# Mutating a nanobody against a Caulobacter protein

The target was a Halobacterial output domain-containing protein from an unclassified Caulobacter, possibly just one domain of it: MTIKTIVARAELETPPLTAGNLLRRLAGRPLKTRPTLHEAEAVVRHNAGPEPRLTLSVEGFTVVVDTPAVDGCDCEVLDVNLKSSTPR

The starting binder was a 114-residue nanobody: QVQLQESGGGLVQAGGSLRLSCAASGSILENARMGWYRQAPGKQREFVAISMGRIKALAGSVKGRFTISRDNAKNTVYLQMNSLEPEDTAVYYCNVKIHEERYWGQGTQVTVSA

Predicted complex (target, then binder):
Amino acid sequence: MTIKTIVARAELETPPLTAGNLLRRLAGRPLKTRPTLHEAEAVVRHNAGPEPRLTLSVEGFTVVVDTPAVDGCDCEVLDVNLKSSTPR
Amino acid sequence: QVQLQESGGGLVQAGGSLRLSCAASGSILENARMGWYRQAPGKQREFVAISMGRIKALAGSVKGRFTISRDNAKNTVYLQMNSLEPEDTAVYYCNVKIHEERYWGQGTQVTVSA
């Protein structure tokens, strides 16, 4: 049993929360995006199996942090911290 | 200080749905981290979901079945739990993090029968 902190960083096309994008959302139009570096970490208790990892994605205005599934990993996610989002 | 009031737990058949609510007292900024953890008998507490501003995270074991949302006007976070399985049986705790302080609810029992 080991407690680990795992980190994921990804540069994702991310829509800023602007008046223009809010209007585009209401009109059903695609949002304008800009490259944005996201960093997240999770604290995991790893008992057995493959090493846990995180993936990052964007849905609408929301950045989604996918913590490791339990498939093959005997892991418990104890915490997730959303460290930063930095536009380029 | 922040006080948390949880509701919505109970007994449900496998495949069913429940919606948990956690209302926070006081002034909570949109960027405050609000979320859910759970603890099953004989296991350590595990992360379920968080919402912080425009960022959310869900544990892999609940992805696709659970949805986290919040109503900032009511300082309330919700956990919509669909397609419940017996393995989801646990006490569910609301958590709010403000600055470096963590606040916990008393927990609400969710029991999923086969």
């Amino acid at each position: 049993m080991t407690i680990k902190t795992i980190v994921a960083r990804a540069e994702l096309e991310t829509p800023p929360l602007t008046a223009g994008n809010l209007l585009r959302r209401l009109a059903g139009r695609p949002l304008k995006t800009r490259p944005t570096l996201h960093e997240a970490e999770a604290v995991v208790r790893h008992n057995a199996g493959p090493e846990p990892r995180l993936t990052l994605s964007v849905e609408g205005f929301t950045v989604v942090v996918d913590t490791p599934a339990v498939d093959g990993c005997d892991c418990e996610v104890l915490d997730v911290n959303l460290k930063s989002s930095t536009p380029r | 200080q922040v006080q948390l009031q949880e509701s919505g737990g109970g007994l449900v058949q496998a495949g069913g749905s429940l919606r948990l609510s956690c209302a926070a007292s006081g002034s909570i900024l949109e960027n405050a981290r609000m979320g859910w953890y759970r603890q099953a008998p004989g296991k350590q507490r595990e992360f379920v979901a968080i919402s912080m501003g425009r960022i959310k995270a869900l544990a892999g074991s609940v992805k696709g079945r659970f949805t986290i949302s919040r109503d900032n006007a009511k300082n309330t976070v919700y956990l919509q739990m669909n397609s419940l399985e017996p393995e989801d049986t646990a006490v569910y705790y609301c958590n709010v993090k403000i600055h470096e302080e963590r606040y916990w609810g008393q927990g609400t029992q969710v029991t999923v029968s086969a």

Residues are numbered sequentially along each chain, not by an antibody scheme. At the start, the binder's CDR2 ran alongside the target strand around Val63 and Val65, pairing backbone to backbone. Binder Phe47, Ile50 and Met52 covered a hydrophobic patch that included target Val77, Val80 and Leu82, while binder Arg33, Tyr37 and Arg102 converged on target Asp79.

Every structure and outcome here is a computed prediction, with no binding experiment behind it. Each trial was built on and compared with the best design so far, called the reference.

Trial 1. Binder Arg54, in CDR2, touched target Leu17 and hydrogen-bonded to the backbone of Pro15, Phe61 and Val63. Introducing Arg54→Val was a neutral change for predicted binding. The pose shifted, and valine settled against target Pro15, Leu17, Arg25 and Leu31. That packing may have offset the lost hydrogen bonds. The reference stayed.

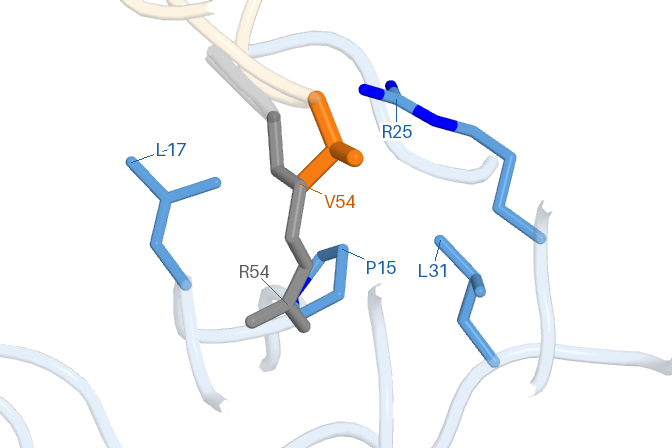
Arg54→Val near target Pro15, Leu17, Arg25 and Leu31, with the old binder laid onto the new pose (old side chain gray, new one orange, target residues blue). Throughout, dashed lines are the polar contacts of just the one model drawn; some don't hold up in repeat predictions, and the text doesn't count them.

Trial 2. Binder Leu58, also in CDR2, made a backbone hydrogen bond to target Thr67. For Leu58→Pro, the model expected binding to fall sharply. No reliable pose emerged, and the mutation was dropped. Proline lacks an amide hydrogen and restricts the backbone, which probably suited this paired stretch poorly.

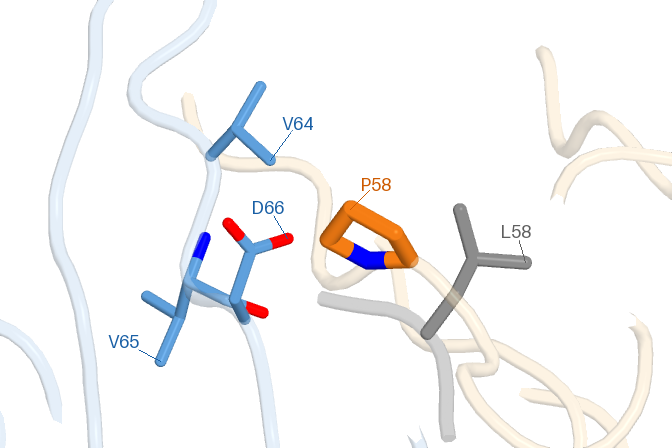
Leu58→Pro with target Val64, Val65 and Asp66.

Trial 3. Leu58→Tyr put an aromatic ring at the same link to target Thr67. Once it was introduced, the predicted interaction persisted essentially unaltered. Tyrosine lay against target Val64 and paired with the backbone of Val65 and Thr67. However, binder Arg33, Tyr37 and Phe47 each lost a hydrogen bond, perhaps cancelling the gain. It was not kept.

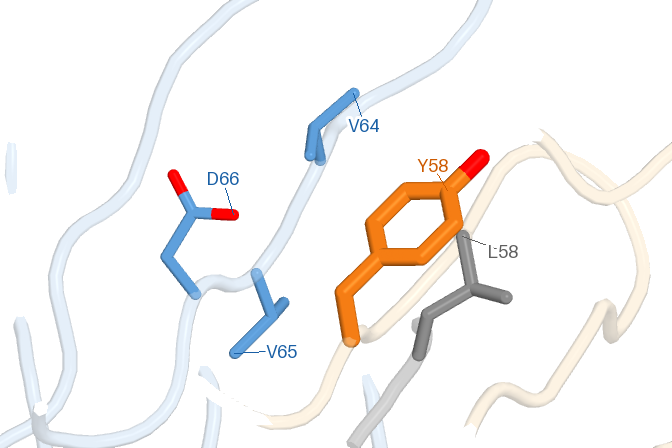
Leu58→Tyr with target Val64, Val65 and Asp66.

Trial 4. The binder was altered by Leu58→Tyr together with Ala57→Val, whose alanine had rested on target Val65. Its modelled grip loosened, and the complex could not be placed with confidence. Since Tyr58 alone had been tolerated, Val57 or the combination was the likely cause. Both were discarded.

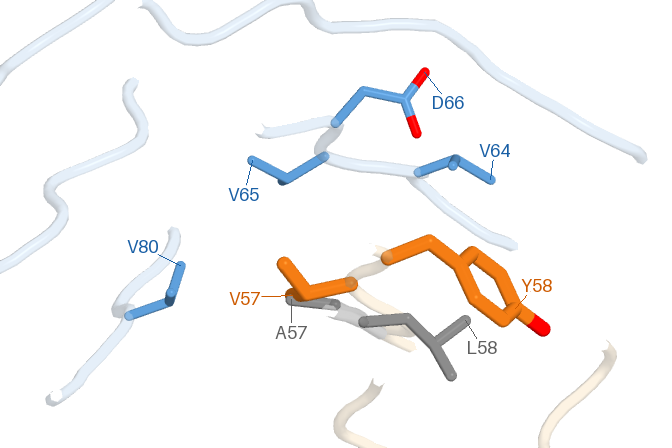
Ala57→Val and Leu58→Tyr with target Val64, Val65, Asp66 and Val80.

Trial 5. Binder Arg102, in CDR3, formed a salt bridge with target Asp79. With Arg102→Tyr, the binder was predicted to perform like the reference. Tyrosine hydrogen-bonded to Asp79, while binder Tyr37 lost its own bond to that carboxylate. A positive charge seemed dispensable here, but the swap offered no advantage and was left behind.

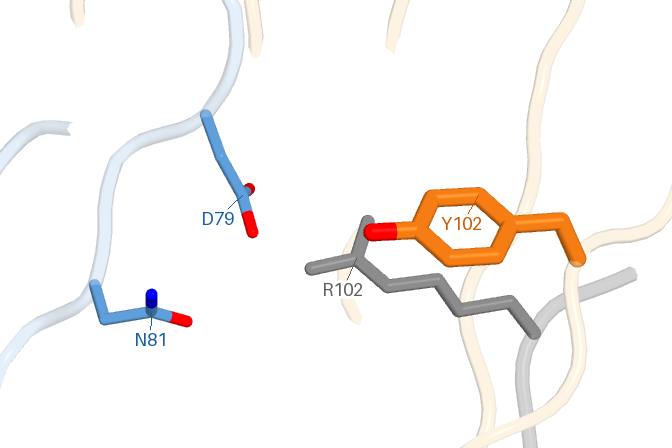
Arg102→Tyr with target Asp79 and Asn81.

Trial 6. Lys56→Asn came with Ala57→Asn. The lysine had touched target Thr62 and Val64 and paired with the backbone of Val63 and Val65, while the alanine sat on Val65. In the model, the change seemed to hurt badly, leaving no trustworthy pose. A larger, polar residue at 57 may have fitted the hydrophobic surface poorly, though this trial could not separate the mutations. The pair was dropped.

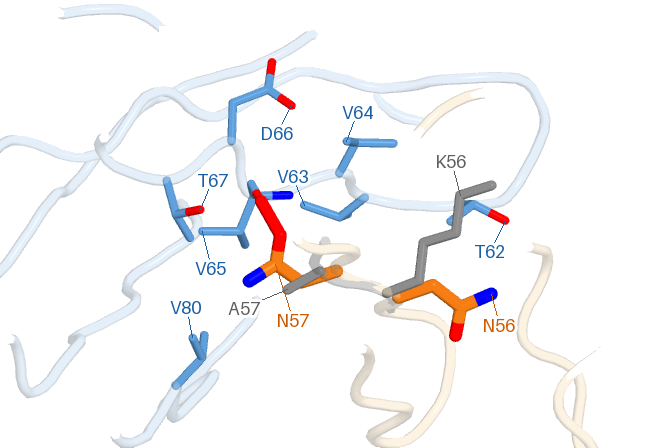
Lys56→Asn and Ala57→Asn with target Thr62 through Thr67 and Val80.

Trial 7. Leu58→Phe returned to the binder residue whose backbone bonded to target Thr67. Introduced into the reference, it was neutral for predicted binding. Like tyrosine, phenylalanine paired with the backbone of target Val65 and Thr67, while some packing by binder Ile50 and Lys56 disappeared. A large, mostly nonpolar side chain appeared acceptable here, but the leucine stayed.

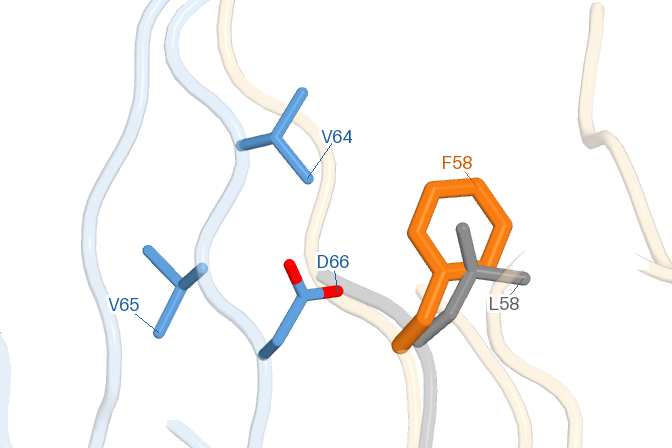
Leu58→Phe with target Val64, Val65 and Asp66.

Trial 8. Arg102→Asn put a short, uncharged residue in place of the salt bridge to target Asp79. The model expected binding to hold. Asparagine made no lasting contact with the target, which suggested that this bridge contributed little, perhaps because binder Arg33 also paired with Asp79. The reference was unchanged.

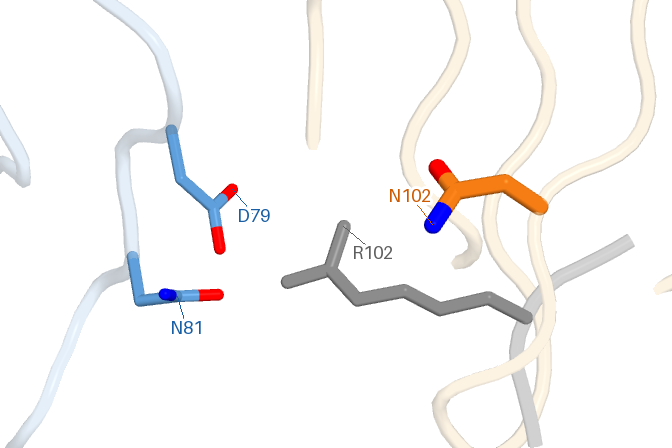
Arg102→Asn with target Asp79 and Asn81.

Trial 9. Binder Ile55, in CDR2, nestled against target Val63 and Leu82. Once Ile55→Arg was introduced, the predicted interaction strengthened. Arginine kept those contacts and reached target Ser84, while binder Tyr37 and Phe47 gained packing on target Asp79 and Leu78, respectively. Its long aliphatic stem probably stood in for isoleucine while its charged tip reached more polar surroundings. This became the reference.

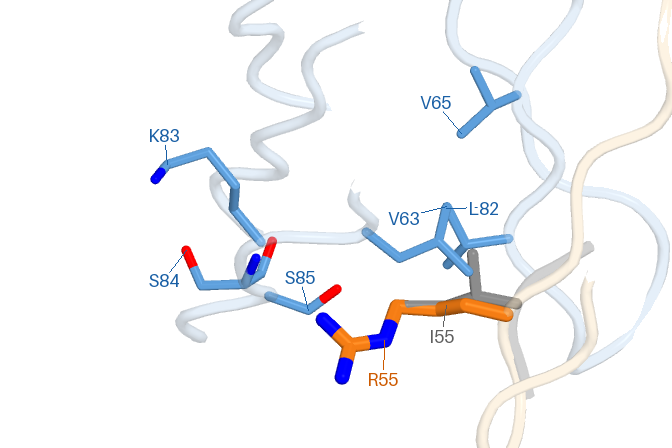
Ile55→Arg with target Val63, Val65 and Leu82 through Ser85.

Trial 10. The binder was altered by Lys56→Asn alone, at the residue that touched target Thr62 and Val64 and paired with Val63 and Val65. Its predicted grip tightened. Asparagine kept the backbone bond to Val63 as the pose shifted. Binder Tyr37 moved from target Asp79 to the Val80 backbone, and binder Gln44 met target Asp74 and Glu76. The gain may have come from this reseating, and it cast more suspicion on Asn57 in trial 6. Asn56 was carried forward.

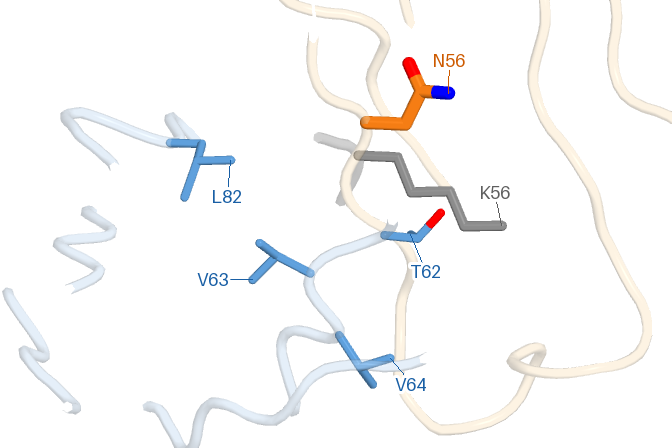
Lys56→Asn with target Thr62, Val63, Val64 and Leu82.

Trial 11. Binder Arg55 now touched target Val63 and Leu82 and hydrogen-bonded to the Phe61 backbone. With Arg55→His, the binder underperformed the reference in the prediction. Histidine contacted target Leu82 and Ser85 but lost Val63 and Phe61, probably because it lacked arginine's reach. The arginine stayed.

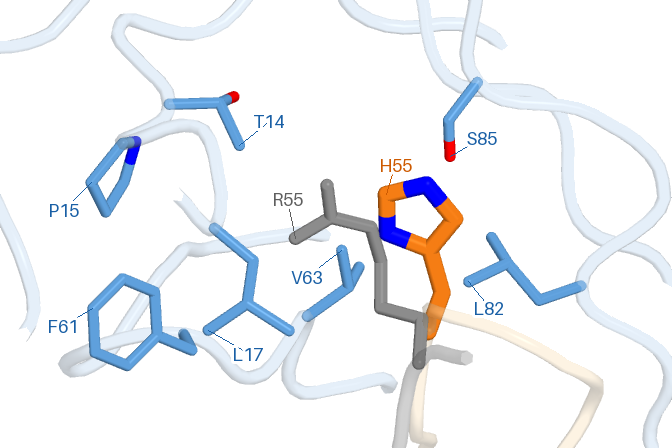
Arg55→His with target Pro15, Phe61, Val63, Leu82 and Ser85.

Trial 12. By this point, binder Arg54 only grazed target Leu17. The Arg54→Glu change seemed to help predicted binding, and it joined the reference. Glutamate made no consistent contact with the target, so the contacts did not explain the gain. One possibility is that it eased charge repulsion with the neighboring binder Arg55.

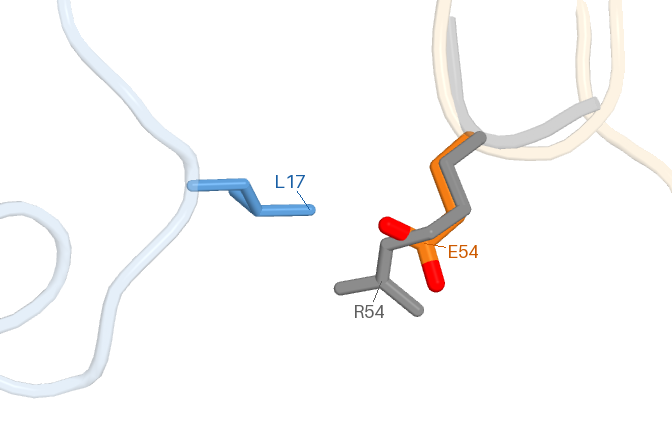
Arg54→Glu with target Leu17.

Trial 13. Binder Ala57 lightly brushed target Thr62, Val63, Val65 and Leu82. Introducing Ala57→Trp was a severe setback for predicted binding, and no dependable pose was found. The alanine's light contacts apparently did not mean there was room for an indole ring, which may have pushed the paired backbones apart. The mutation was rejected.

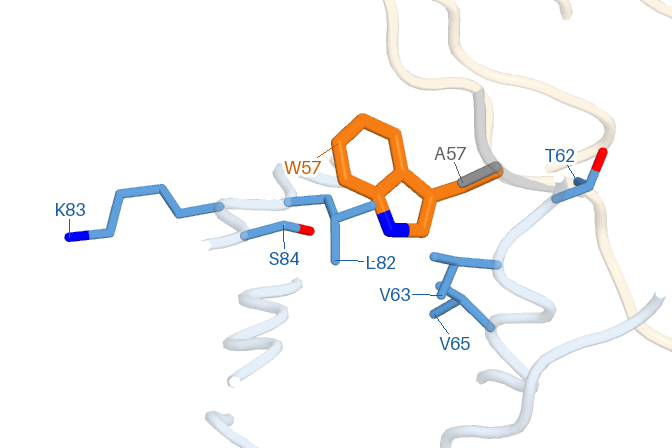
Ala57→Trp laid onto the earlier design's pose, with target Thr62, Val63, Val65 and Leu82.

Trial 14. Arg55→Ile restored the binder's original residue where arginine lay against target Val63 and Leu82. The model expected binding to fall. Isoleucine held only Leu82, and binder Gly60 lost a backbone hydrogen bond to target Asp66. As with histidine, a shorter side chain seemed to cover this patch less well. Arg55 was retained.

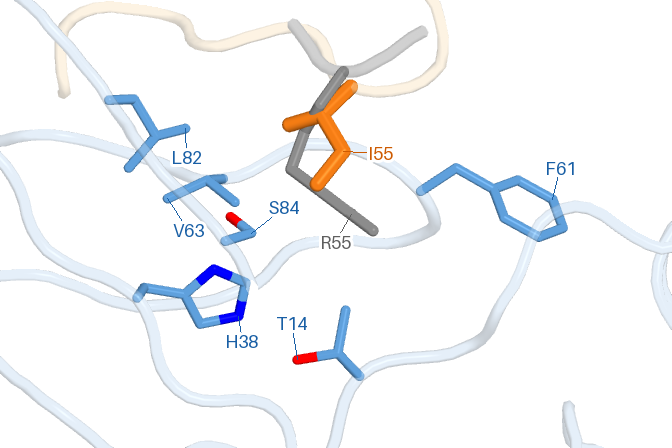
Arg55→Ile with target Phe61, Val63, Leu82 and Ser84.

Trial 15. Arg33→Thr was combined with Ala57→Val. The CDR1 arginine had formed a salt bridge with target Asp79 and a hydrogen bond with Asn81, while the alanine skimmed Val65, Leu82 and their neighbors. Once both were introduced, the predicted interaction persisted at about the same strength. Threonine lost steady contact, whereas valine packed against target Val65 and Leu82. A gain may have balanced a loss, but neither mutation was tested alone, and neither was kept.

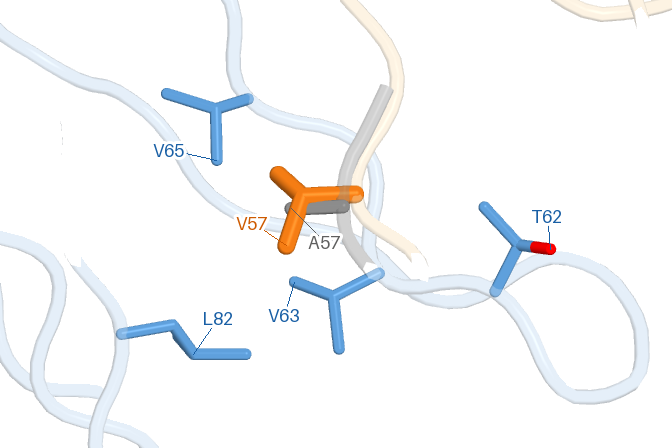
Ala57→Val with target Thr62, Val63, Val65 and Leu82.

Trial 16. The binder was altered by Arg33→His, again at the partner of target Asp79 and Asn81. Its modelled grip loosened. Histidine made only glancing contact with Asn81, and binder Ile50 came away from target Val80 and Asn81. Losing the salt bridge with nothing to compensate was a plausible cause. The reference stood.

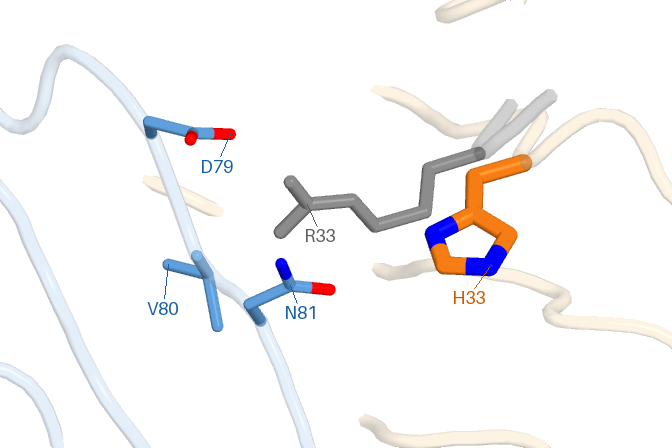
Arg33→His with target Asp79, Val80 and Asn81.

Trial 17. Ile28→His changed a CDR1 residue with no regular target contact, and Ala59→Val changed a CDR2 residue that just reached target Val64 and Val65. With both, the binder was predicted to outperform the reference. His28 stayed clear of the target, but Val59 packed on target Val77. Binder Phe47 regained its backbone bond to Val77, and Tyr37 returned to Asp79. The added hydrophobic contact was a plausible contributor, although neither mutation was isolated. Both were carried forward.

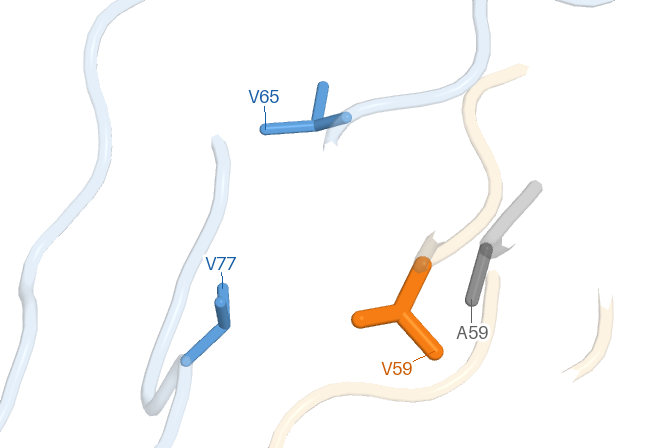
Ala59→Val with target Val65 and Val77.

Trial 18. Binder Leu58 now paired with the backbone of target Val63 and Val65. The Leu58→Gln change seemed to hurt predicted binding greatly. Glutamine lost those bonds and hardly met either valine, and binder Asn56 lost its backbone bond to target Phe61. Given that tyrosine and phenylalanine had been tolerated earlier, this stretch may need a hydrophobic side chain to hold its backbone in place. Leucine was kept.

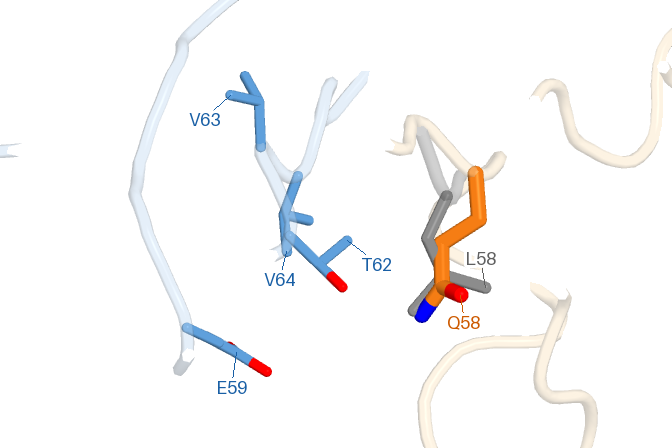
Leu58→Gln with target Glu59, Thr62, Val63 and Val64.

The best design came from trial 17 and carried Ile28→His, Arg54→Glu, Ile55→Arg, Lys56→Asn and Ala59→Val. It was predicted to bind far better than the start, with a confidently modelled interface.

Its sequence was: QVQLQESGGGLVQAGGSLRLSCAASGSHLENARMGWYRQAPGKQREFVAISMGERNALVGSVKGRFTISRDNAKNTVYLQMNSLEPEDTAVYYCNVKIHEERYWGQGTQVTVSA

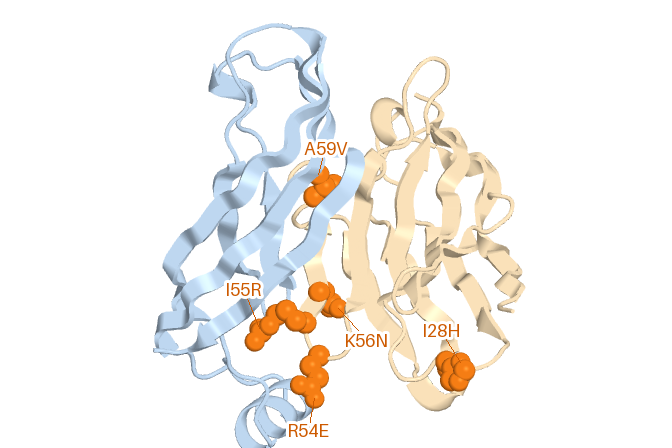
The final complex, with the target pale blue, the binder pale orange and the side chains that differ from the start as orange spheres.

Against this target, the predictions favor a CDR2 that pairs with an exposed strand: binder Asn56, Leu58 and Gly60 bonded to the backbone of target Phe61, Val63 and Val65. Around that pairing, they favor hydrophobic cover, with binder Phe47 and Val59 on target Val77 and Met52 on Leu82. Arginine was preferred at binder position 55, where it finally spanned from target Leu82 to the Pro15 backbone. Glutamate was preferred to arginine at 54, and asparagine to lysine at 56, for less clear reasons.

Near target Asp79 and Val80, the predictions favor keeping the binder's polar Arg33, with Tyr37 supplying a further hydrogen bond, while position 102 tolerated uncharged residues. They favor a small side chain at 57, where valine gave mixed results, and leucine or an aromatic at 58. The choices to avoid are proline or glutamine at 58, tryptophan and probably asparagine at 57, histidine or isoleucine at 55, and histidine at 33.